Designing a minibinder against CcmA

The target is CcmA, a bacterial protein involved in determining cell shape. The site of interest lies near the start of the chain shown and consists mostly of β-strands, which offer a partner both backbone hydrogen bonds and hydrophobic side chains.

The target sequence, which may be one domain of the protein, is: MKAFLGAGSQFEGKLSFSEIVRLDGAFRGEIESSDTLIVGESGEMIAEVKVGSLIFSGRLEGNVTATGKVELRAPAVVEGNITTPLLEVEPGVRINGQIIMPGAAQDQGDEVSRKKKESQGKNEGKS

The starting design is a minibinder of 70 residues: PAKVVELPNGIRVTKYPDGNIEVDGYIDSYVYFDDDDIELDAEEVSDDLVEVVIVAGGVRLEIYLRLRRR

All structures and outcomes here come from computational predictions of the interface, not from measurements of binding.

The binder meets the site with its fourth and seventh strands. On the fourth strand and the loop after it, Tyr30, Tyr32 and Asp34 make backbone hydrogen bonds to target Gly6, Phe4 and Lys2, while Val31 packs against target Leu5 and Phe11, and Phe33 against target Ala3. On the seventh strand and the loop before it, Gly58, Arg60, Glu62 and Tyr64 pair with the backbone of target Ser18, Ser16, Lys14 and Glu12. Between them, binder Val59, Leu61 and Ile63 cover a hydrophobic surface that includes target Phe11, Leu15 and Phe17. Each mutant is made from, and compared with, the best design so far, called the working design.

The first mutant combines Tyr30→Ser and Gly58→Ser. Both old residues engage the target through their backbones, at Gly6 and Ser18 respectively. Predicted affinity increases, and both serines enter the working design. Ser30 keeps the bond to target Gly6, while Ser58 only grazes the target from Ser16 to Glu19. The tyrosine ring seems dispensable for strand pairing, but the contacts do not explain the gain or show which substitution supplies it.

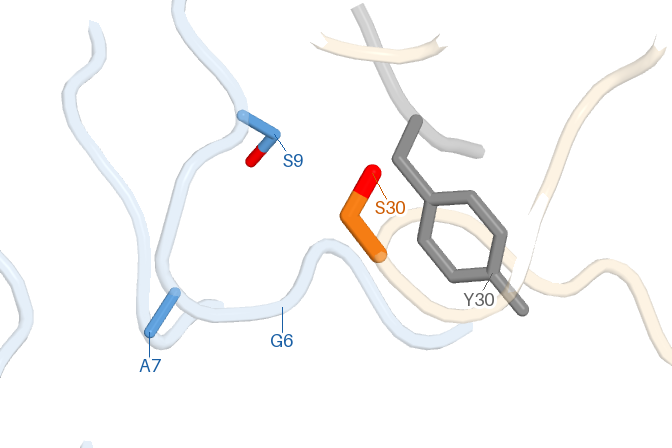
Binder Tyr30→Ser is shown with the old side chain in gray, the new one in orange, and target Gly6, Ala7 and Ser9 in blue. These views use one predicted model apiece and draw its polar contacts as dashes; the discussion ignores those that don't recur across predictions.

Arg60→Thr and Ile63→Val both alter the seventh strand, where Arg60 pairs with target Ser16 and Ile63 rests against target Phe11 and Glu12. The pair is predicted to be deleterious and is not kept. The mutant cannot be placed reliably on the target, so its contacts are unknown. Valine is one carbon shorter than isoleucine and may cover the site less well, although the two effects cannot be separated here.

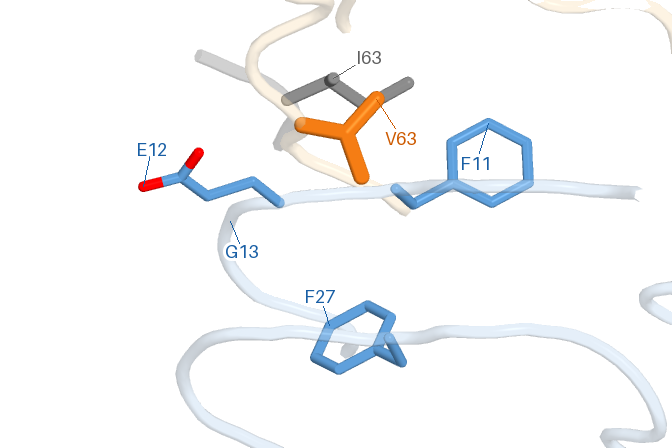
Binder Ile63→Val is shown with target Phe11, Glu12, Gly13 and Phe27.

Pro8→His changes a loop residue lying against target Gln10, and the accompanying Val59→Tyr changes one that meets target Ala3 and Phe17. Predicted affinity decreases sharply, and no dependable model of the complex emerges. Tyrosine may be too large for the space that valine fills, and losing proline may also loosen the loop.

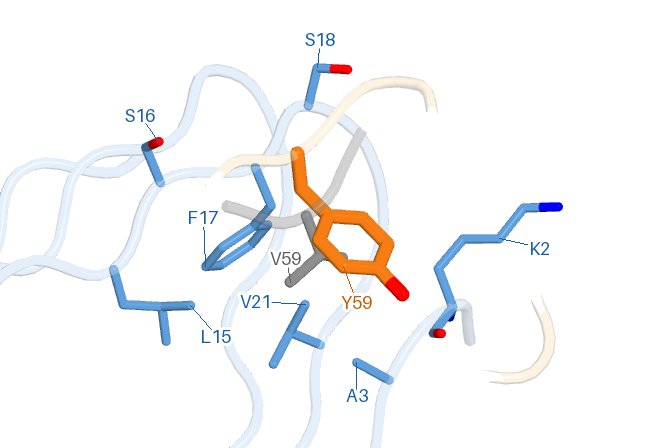
Binder Val59→Tyr is overlaid on the earlier pose, among target residues including Ala3, Leu15, Phe17 and Val21.

Asn9→Leu replaces a polar loop residue that touches target Phe11. The substitution is predicted to be damaging, and the binding arrangement becomes uncertain. Leucine would ordinarily suit an aromatic neighbor, but asparagine readily adopts turn conformations that leucine disfavors, so the shape of the loop may matter more.

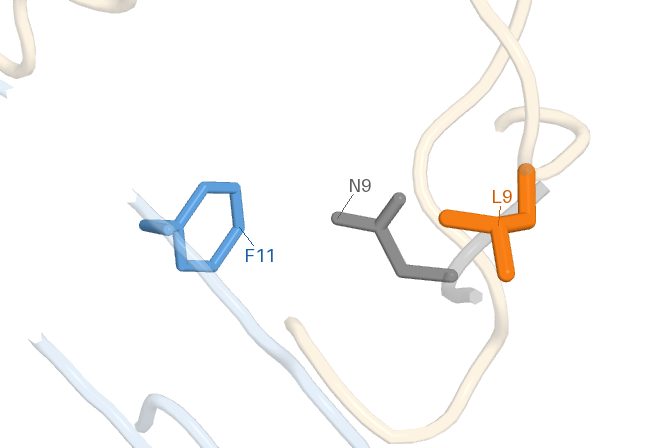
Binder Asn9→Leu appears beside target Phe11.

Ile27→His changes a fourth-strand residue with no lasting target contact. It is predicted to be neutral, and the working design stays as it is. Histidine makes no steady contact either, which may explain the tolerance. Elsewhere, binder Val59 gains packing against target Lys2, without evident benefit.

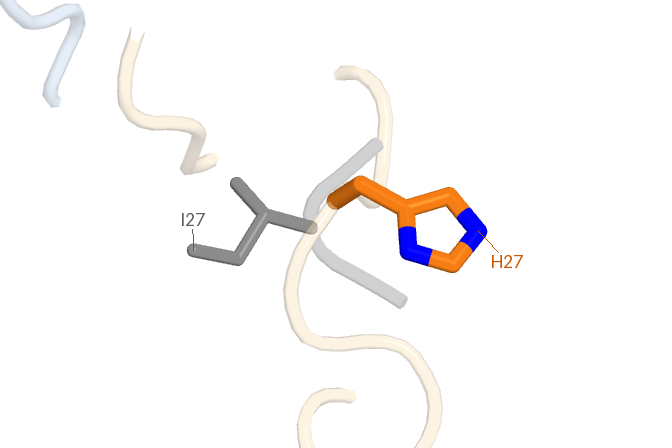
Binder Ile27→His is shown with no target residue near enough to draw.

The next mutant carries Ser58→Gly, restoring the starting residue, and Arg60→Ser. Ser58 brushes the target around Ser18, and Arg60 pairs with target Ser16. There is a large decrease in predicted affinity, with no trustworthy placement of the binder. Glycine and serine may together leave the entrance to the seventh strand too flexible to pair well.

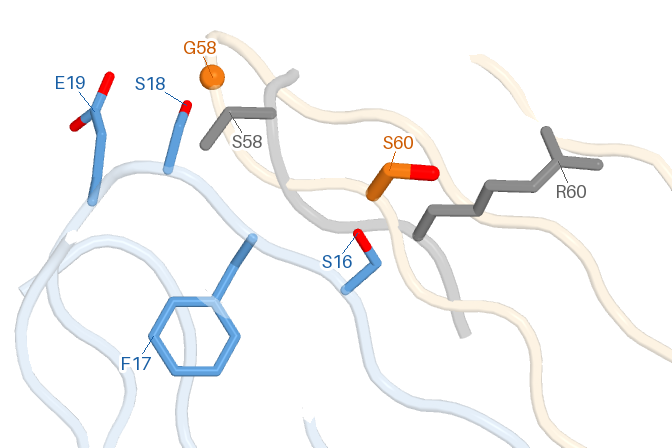
Binder Ser58→Gly and Arg60→Ser are shown with target Ser16, Phe17, Ser18 and Glu19.

Phe33→Ile and Tyr64→Arg affect both interface strands. Phe33 sits against target Ala3, while Tyr64 bonds to the backbone of target Glu12 and lies over Gly13. Predicted affinity decreases. The new contacts cannot be read with confidence, but each substitution removes an aromatic ring that may be useful for covering a very small target residue.

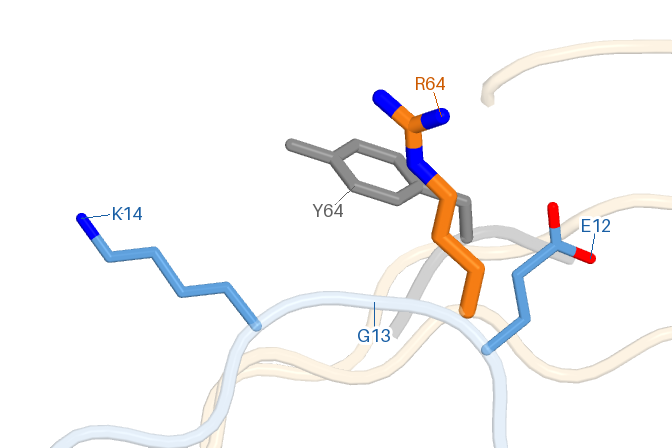
Binder Tyr64→Arg is shown with target Glu12, Gly13 and Lys14.

Ser30→Asn is then combined with Val59→Tyr. Ser30 pairs with target Gly6, and Val59 contacts target Ala3 and Phe17. The combination is predicted to be strongly deleterious, and its bound geometry is unresolved. Both mutants containing Tyr59 suffer large losses, which suggests crowding there, although neither tests tyrosine alone.

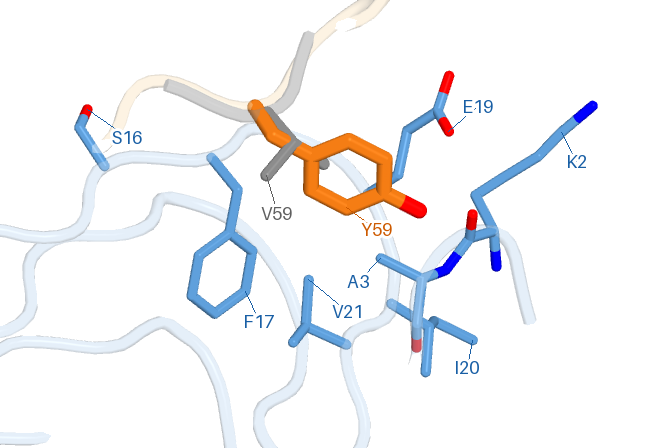
Binder Val59→Tyr is shown among target residues including Lys2, Ala3, Phe17 and Val21.

Asp28→Lys reverses the charge of a fourth-strand residue that has no stable contact with the target. Predicted affinity decreases, and the binder's position is left in doubt. No direct contact accounts for this, so the effect may act through local charge or strand conformation.

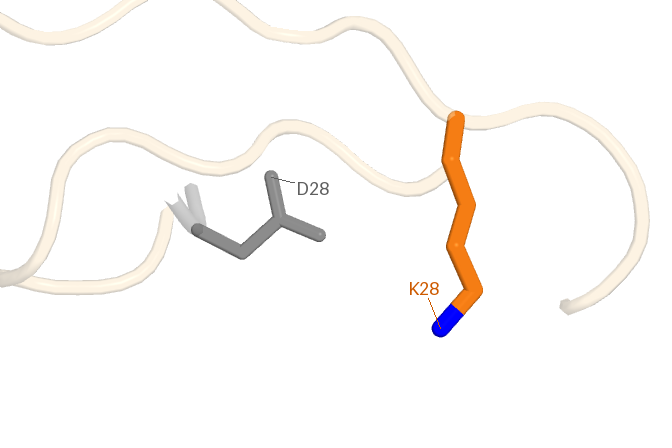
Binder Asp28→Lys is overlaid on the earlier pose, with no target residue close enough to draw.

Ser58→Arg comes with Glu62→Asp. Ser58 lightly touches the target from Ser16 to Glu19, and Glu62 pairs with the backbone of target Lys14. This mutant is predicted to be very damaging and yields no convincing complex. Aspartate keeps the negative charge but is a poorer strand former than glutamate, and arginine may be too bulky for the loop. Either could be responsible.

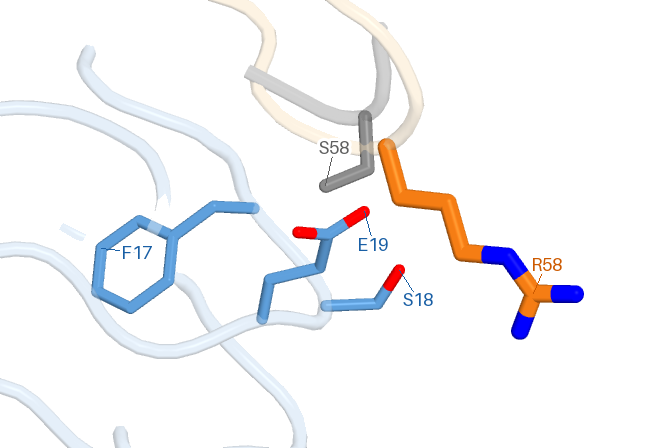
Binder Ser58→Arg is shown with target Phe17, Ser18 and Glu19.

Ser29→Tyr and Val31→Asp lie on the fourth strand. Ser29 has no persistent target contact, whereas Val31 presses against target Phe11. Predicted affinity decreases greatly, and the new interface cannot be defined. Burying a charged aspartate against a hydrophobic ring is a likely cost, though the added bulk of tyrosine may contribute.

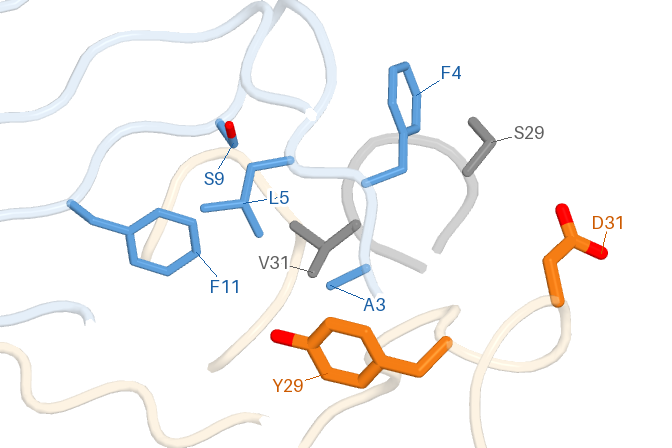
Binder Val31→Asp and Ser29→Tyr are overlaid on the earlier pose, with target Ala3, Phe4, Leu5, Ser9 and Phe11.

Phe33→Trp and Arg60→Trp replace the residue packed against target Ala3 and the one paired with target Ser16. Together they are predicted to be highly deleterious. No reliable binding mode is found, perhaps because one or both of the large indole rings cannot fit while the strands stay paired.

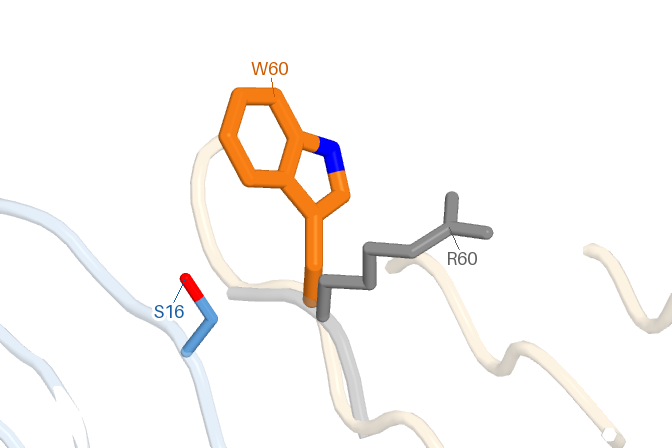
Binder Arg60→Trp appears beside target Ser16.

Leu61→Pro changes the middle of the seventh strand, where leucine contacts target Phe11, Leu15 and Phe27. A steep decrease in predicted affinity follows, and the binder has no well-defined placement. Proline lacks a backbone NH, fits poorly within a strand and offers less hydrophobic reach, so it probably disrupts pairing and packing at once.

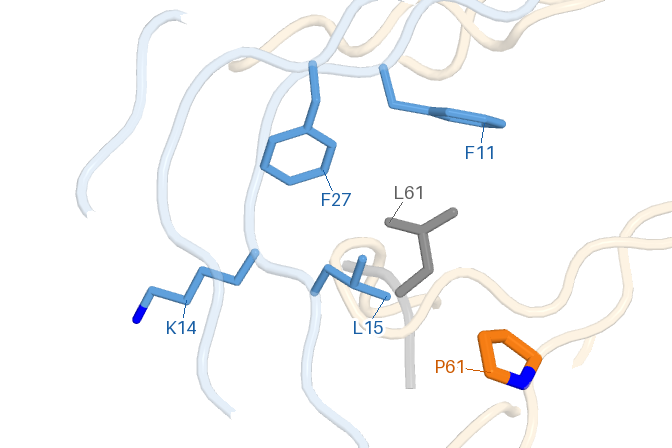
Binder Leu61→Pro is overlaid on the earlier pose, with target Phe11, Lys14, Leu15 and Phe27.

Arg60→Ser is now made alone, at the position paired with target Ser16. It is predicted to be damaging, and the resulting contacts are uncertain. Serine can form the same backbone bond, but it may hold the strand less firmly in shape. The loss is smaller than when Ser58→Gly accompanies it, suggesting that Ser58 helps in that setting.

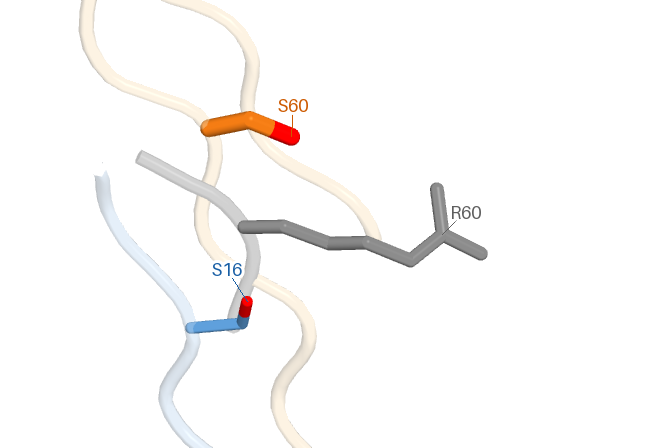
Binder Arg60→Ser appears beside target Ser16.

Ile27→His and Asp28→Lys, each already tried singly, are next made together. Neither old residue is in steady contact with the target. The pair is predicted to be advantageous, and both substitutions join Ser30 and Ser58 in the working design. His27 and Lys28 make no lasting contacts themselves, but binder Ser29 now packs against target Phe11, and binder Ser30 gains a backbone hydrogen bond to target Ser9. The pair may adjust how the fourth strand approaches the target. Since one is neutral alone and the other deleterious, their predicted effects do not simply add.

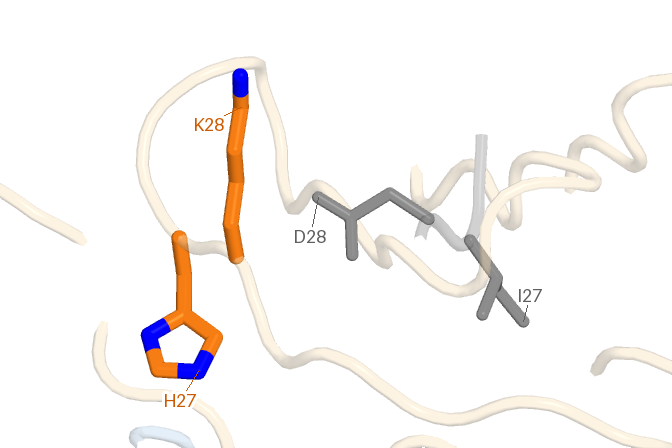
Binder Ile27→His and Asp28→Lys are shown with no target residue near enough to draw.

On this background, Arg60→Thr replaces the arginine paired with target Ser16. Predicted affinity increases greatly, and Thr60 is carried forward. It makes the same backbone bond, so the contacts alone do not explain the gain. Threonine branches at its β-carbon and favors an extended strand, which could set it apart from arginine and serine without the bulk of tryptophan. Its earlier loss alongside Ile63→Val may reflect that partner or the different background.

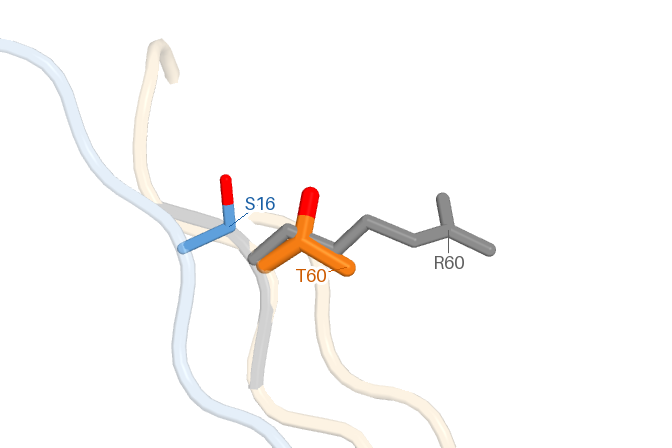
Binder Arg60→Thr appears beside target Ser16.

Ile21→Val and Ile63→Val each remove one carbon. Ile21, on the third strand, has no regular target contact, while Ile63 meets target Phe11 and Glu12. The mutant is predicted to be severely damaging. Val63 still reaches Phe11 but loses Glu12, and new packing of binder His27 on target Gln10 and binder Ser29 on target Ser9 does not compensate. Both mutants with Val63 fare poorly, suggesting that length matters there, though Val21 could also weaken the binder's own fold.

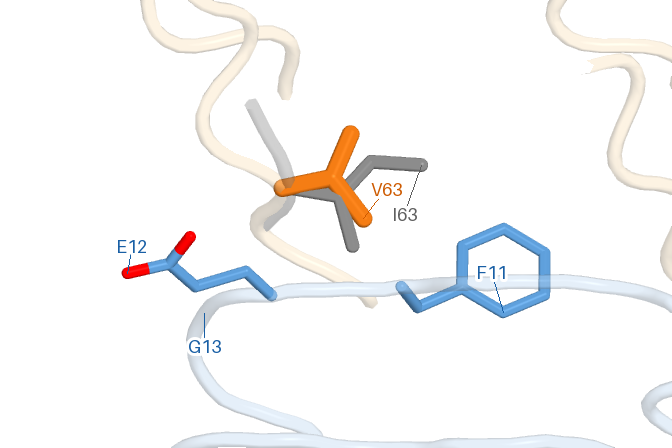
Binder Ile63→Val is shown with target Phe11, Glu12 and Gly13.

Ser30→Thr is paired with Leu65→Val. Ser30 makes backbone hydrogen bonds to target Gly6 and Ser9, and Leu65, on the seventh strand, has no sustained target contact. Predicted affinity decreases markedly. Thr30 retains those bonds and Val65 gains no steady contact, so the contacts leave the loss unexplained.

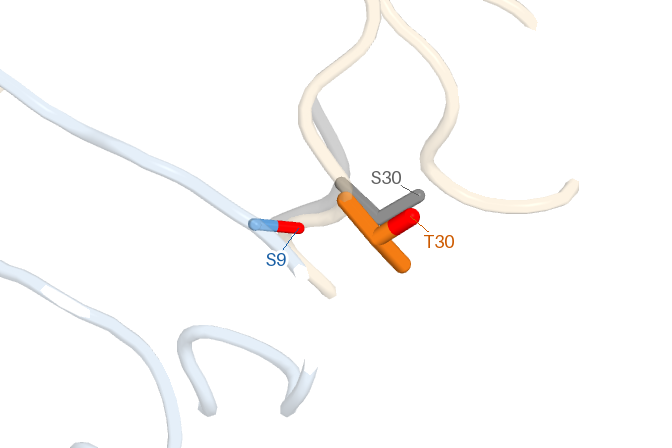
Binder Ser30→Thr appears beside target Ser9.

Ser30→Thr is also combined with Asp48→Asn. Ser30 again bonds to target Gly6 and Ser9, while Asp48 lies in a loop with no consistent target contact. This pair is predicted to be strongly deleterious, although the contacts at both positions are unchanged. Thr30 is common to this mutant and the previous one, so its extra methyl group is a reasonable suspect, but it is never tested alone.

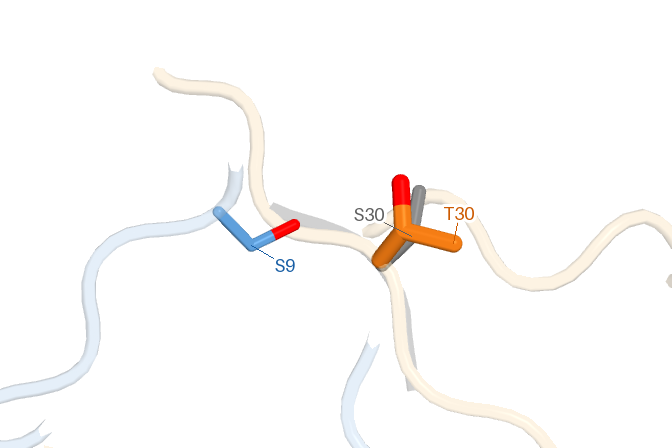
Binder Ser30→Thr is shown in this mutant with target Ser9.

The best design overall carries Ile27→His, Asp28→Lys, Tyr30→Ser, Gly58→Ser and Arg60→Thr. Its sequence is: PAKVVELPNGIRVTKYPDGNIEVDGYHKSSVYFDDDDIELDAEEVSDDLVEVVIVAGSVTLEIYLRLRRR

Its predicted affinity is much higher than that of the starting design, and its interface is modelled with confidence. Both strands remain paired with the target. Binder Ser29 packs against target Phe11 and hydrogen bonds to the backbone of target Gln10, while binder Ser58 rests against target Ser18 and hydrogen bonds to it.

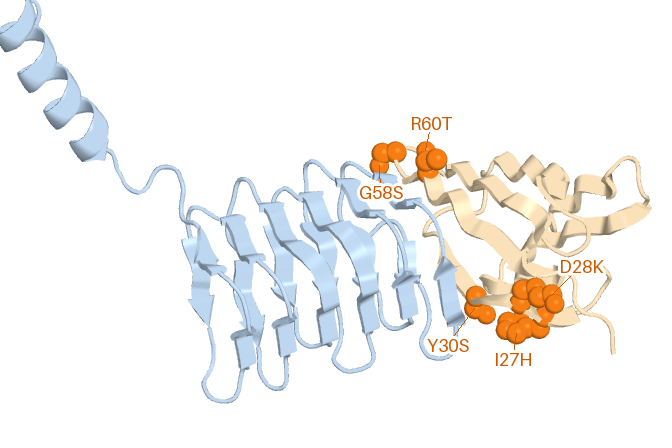
The whole final complex is shown with the target in pale blue, the binder in pale orange, and the side chains that differ from the start as orange spheres.

Against this site, the predictions favor a binder with two well-formed strands that pair with the target backbone, through binder positions 30, 32 and 34 on one side and 60, 62 and 64 on the other. The intervening side chains are best kept hydrophobic and matched to the space available: Val31 against target Leu5 and Phe11, Phe33 against Ala3, Val59 against Ala3 and Phe17, Leu61 against Phe11 and Leu15, and Ile63 against Phe11 and Glu12. Side chains also matter where the contact runs through the backbone, most clearly at binder position 60, where threonine is preferred. The predictions also favor small polar serines at 30 and 58, and His27 with Lys28 as a pair.

They disfavor proline at binder position 61, serine at 60, leucine at 9, and Lys28 without His27. With less certainty, because these changes come only in combinations, they also argue against a charge at 31, larger rings at 33, bulky aromatics at 59 or 60, shorter side chains at 62 or 63, and threonine at 30.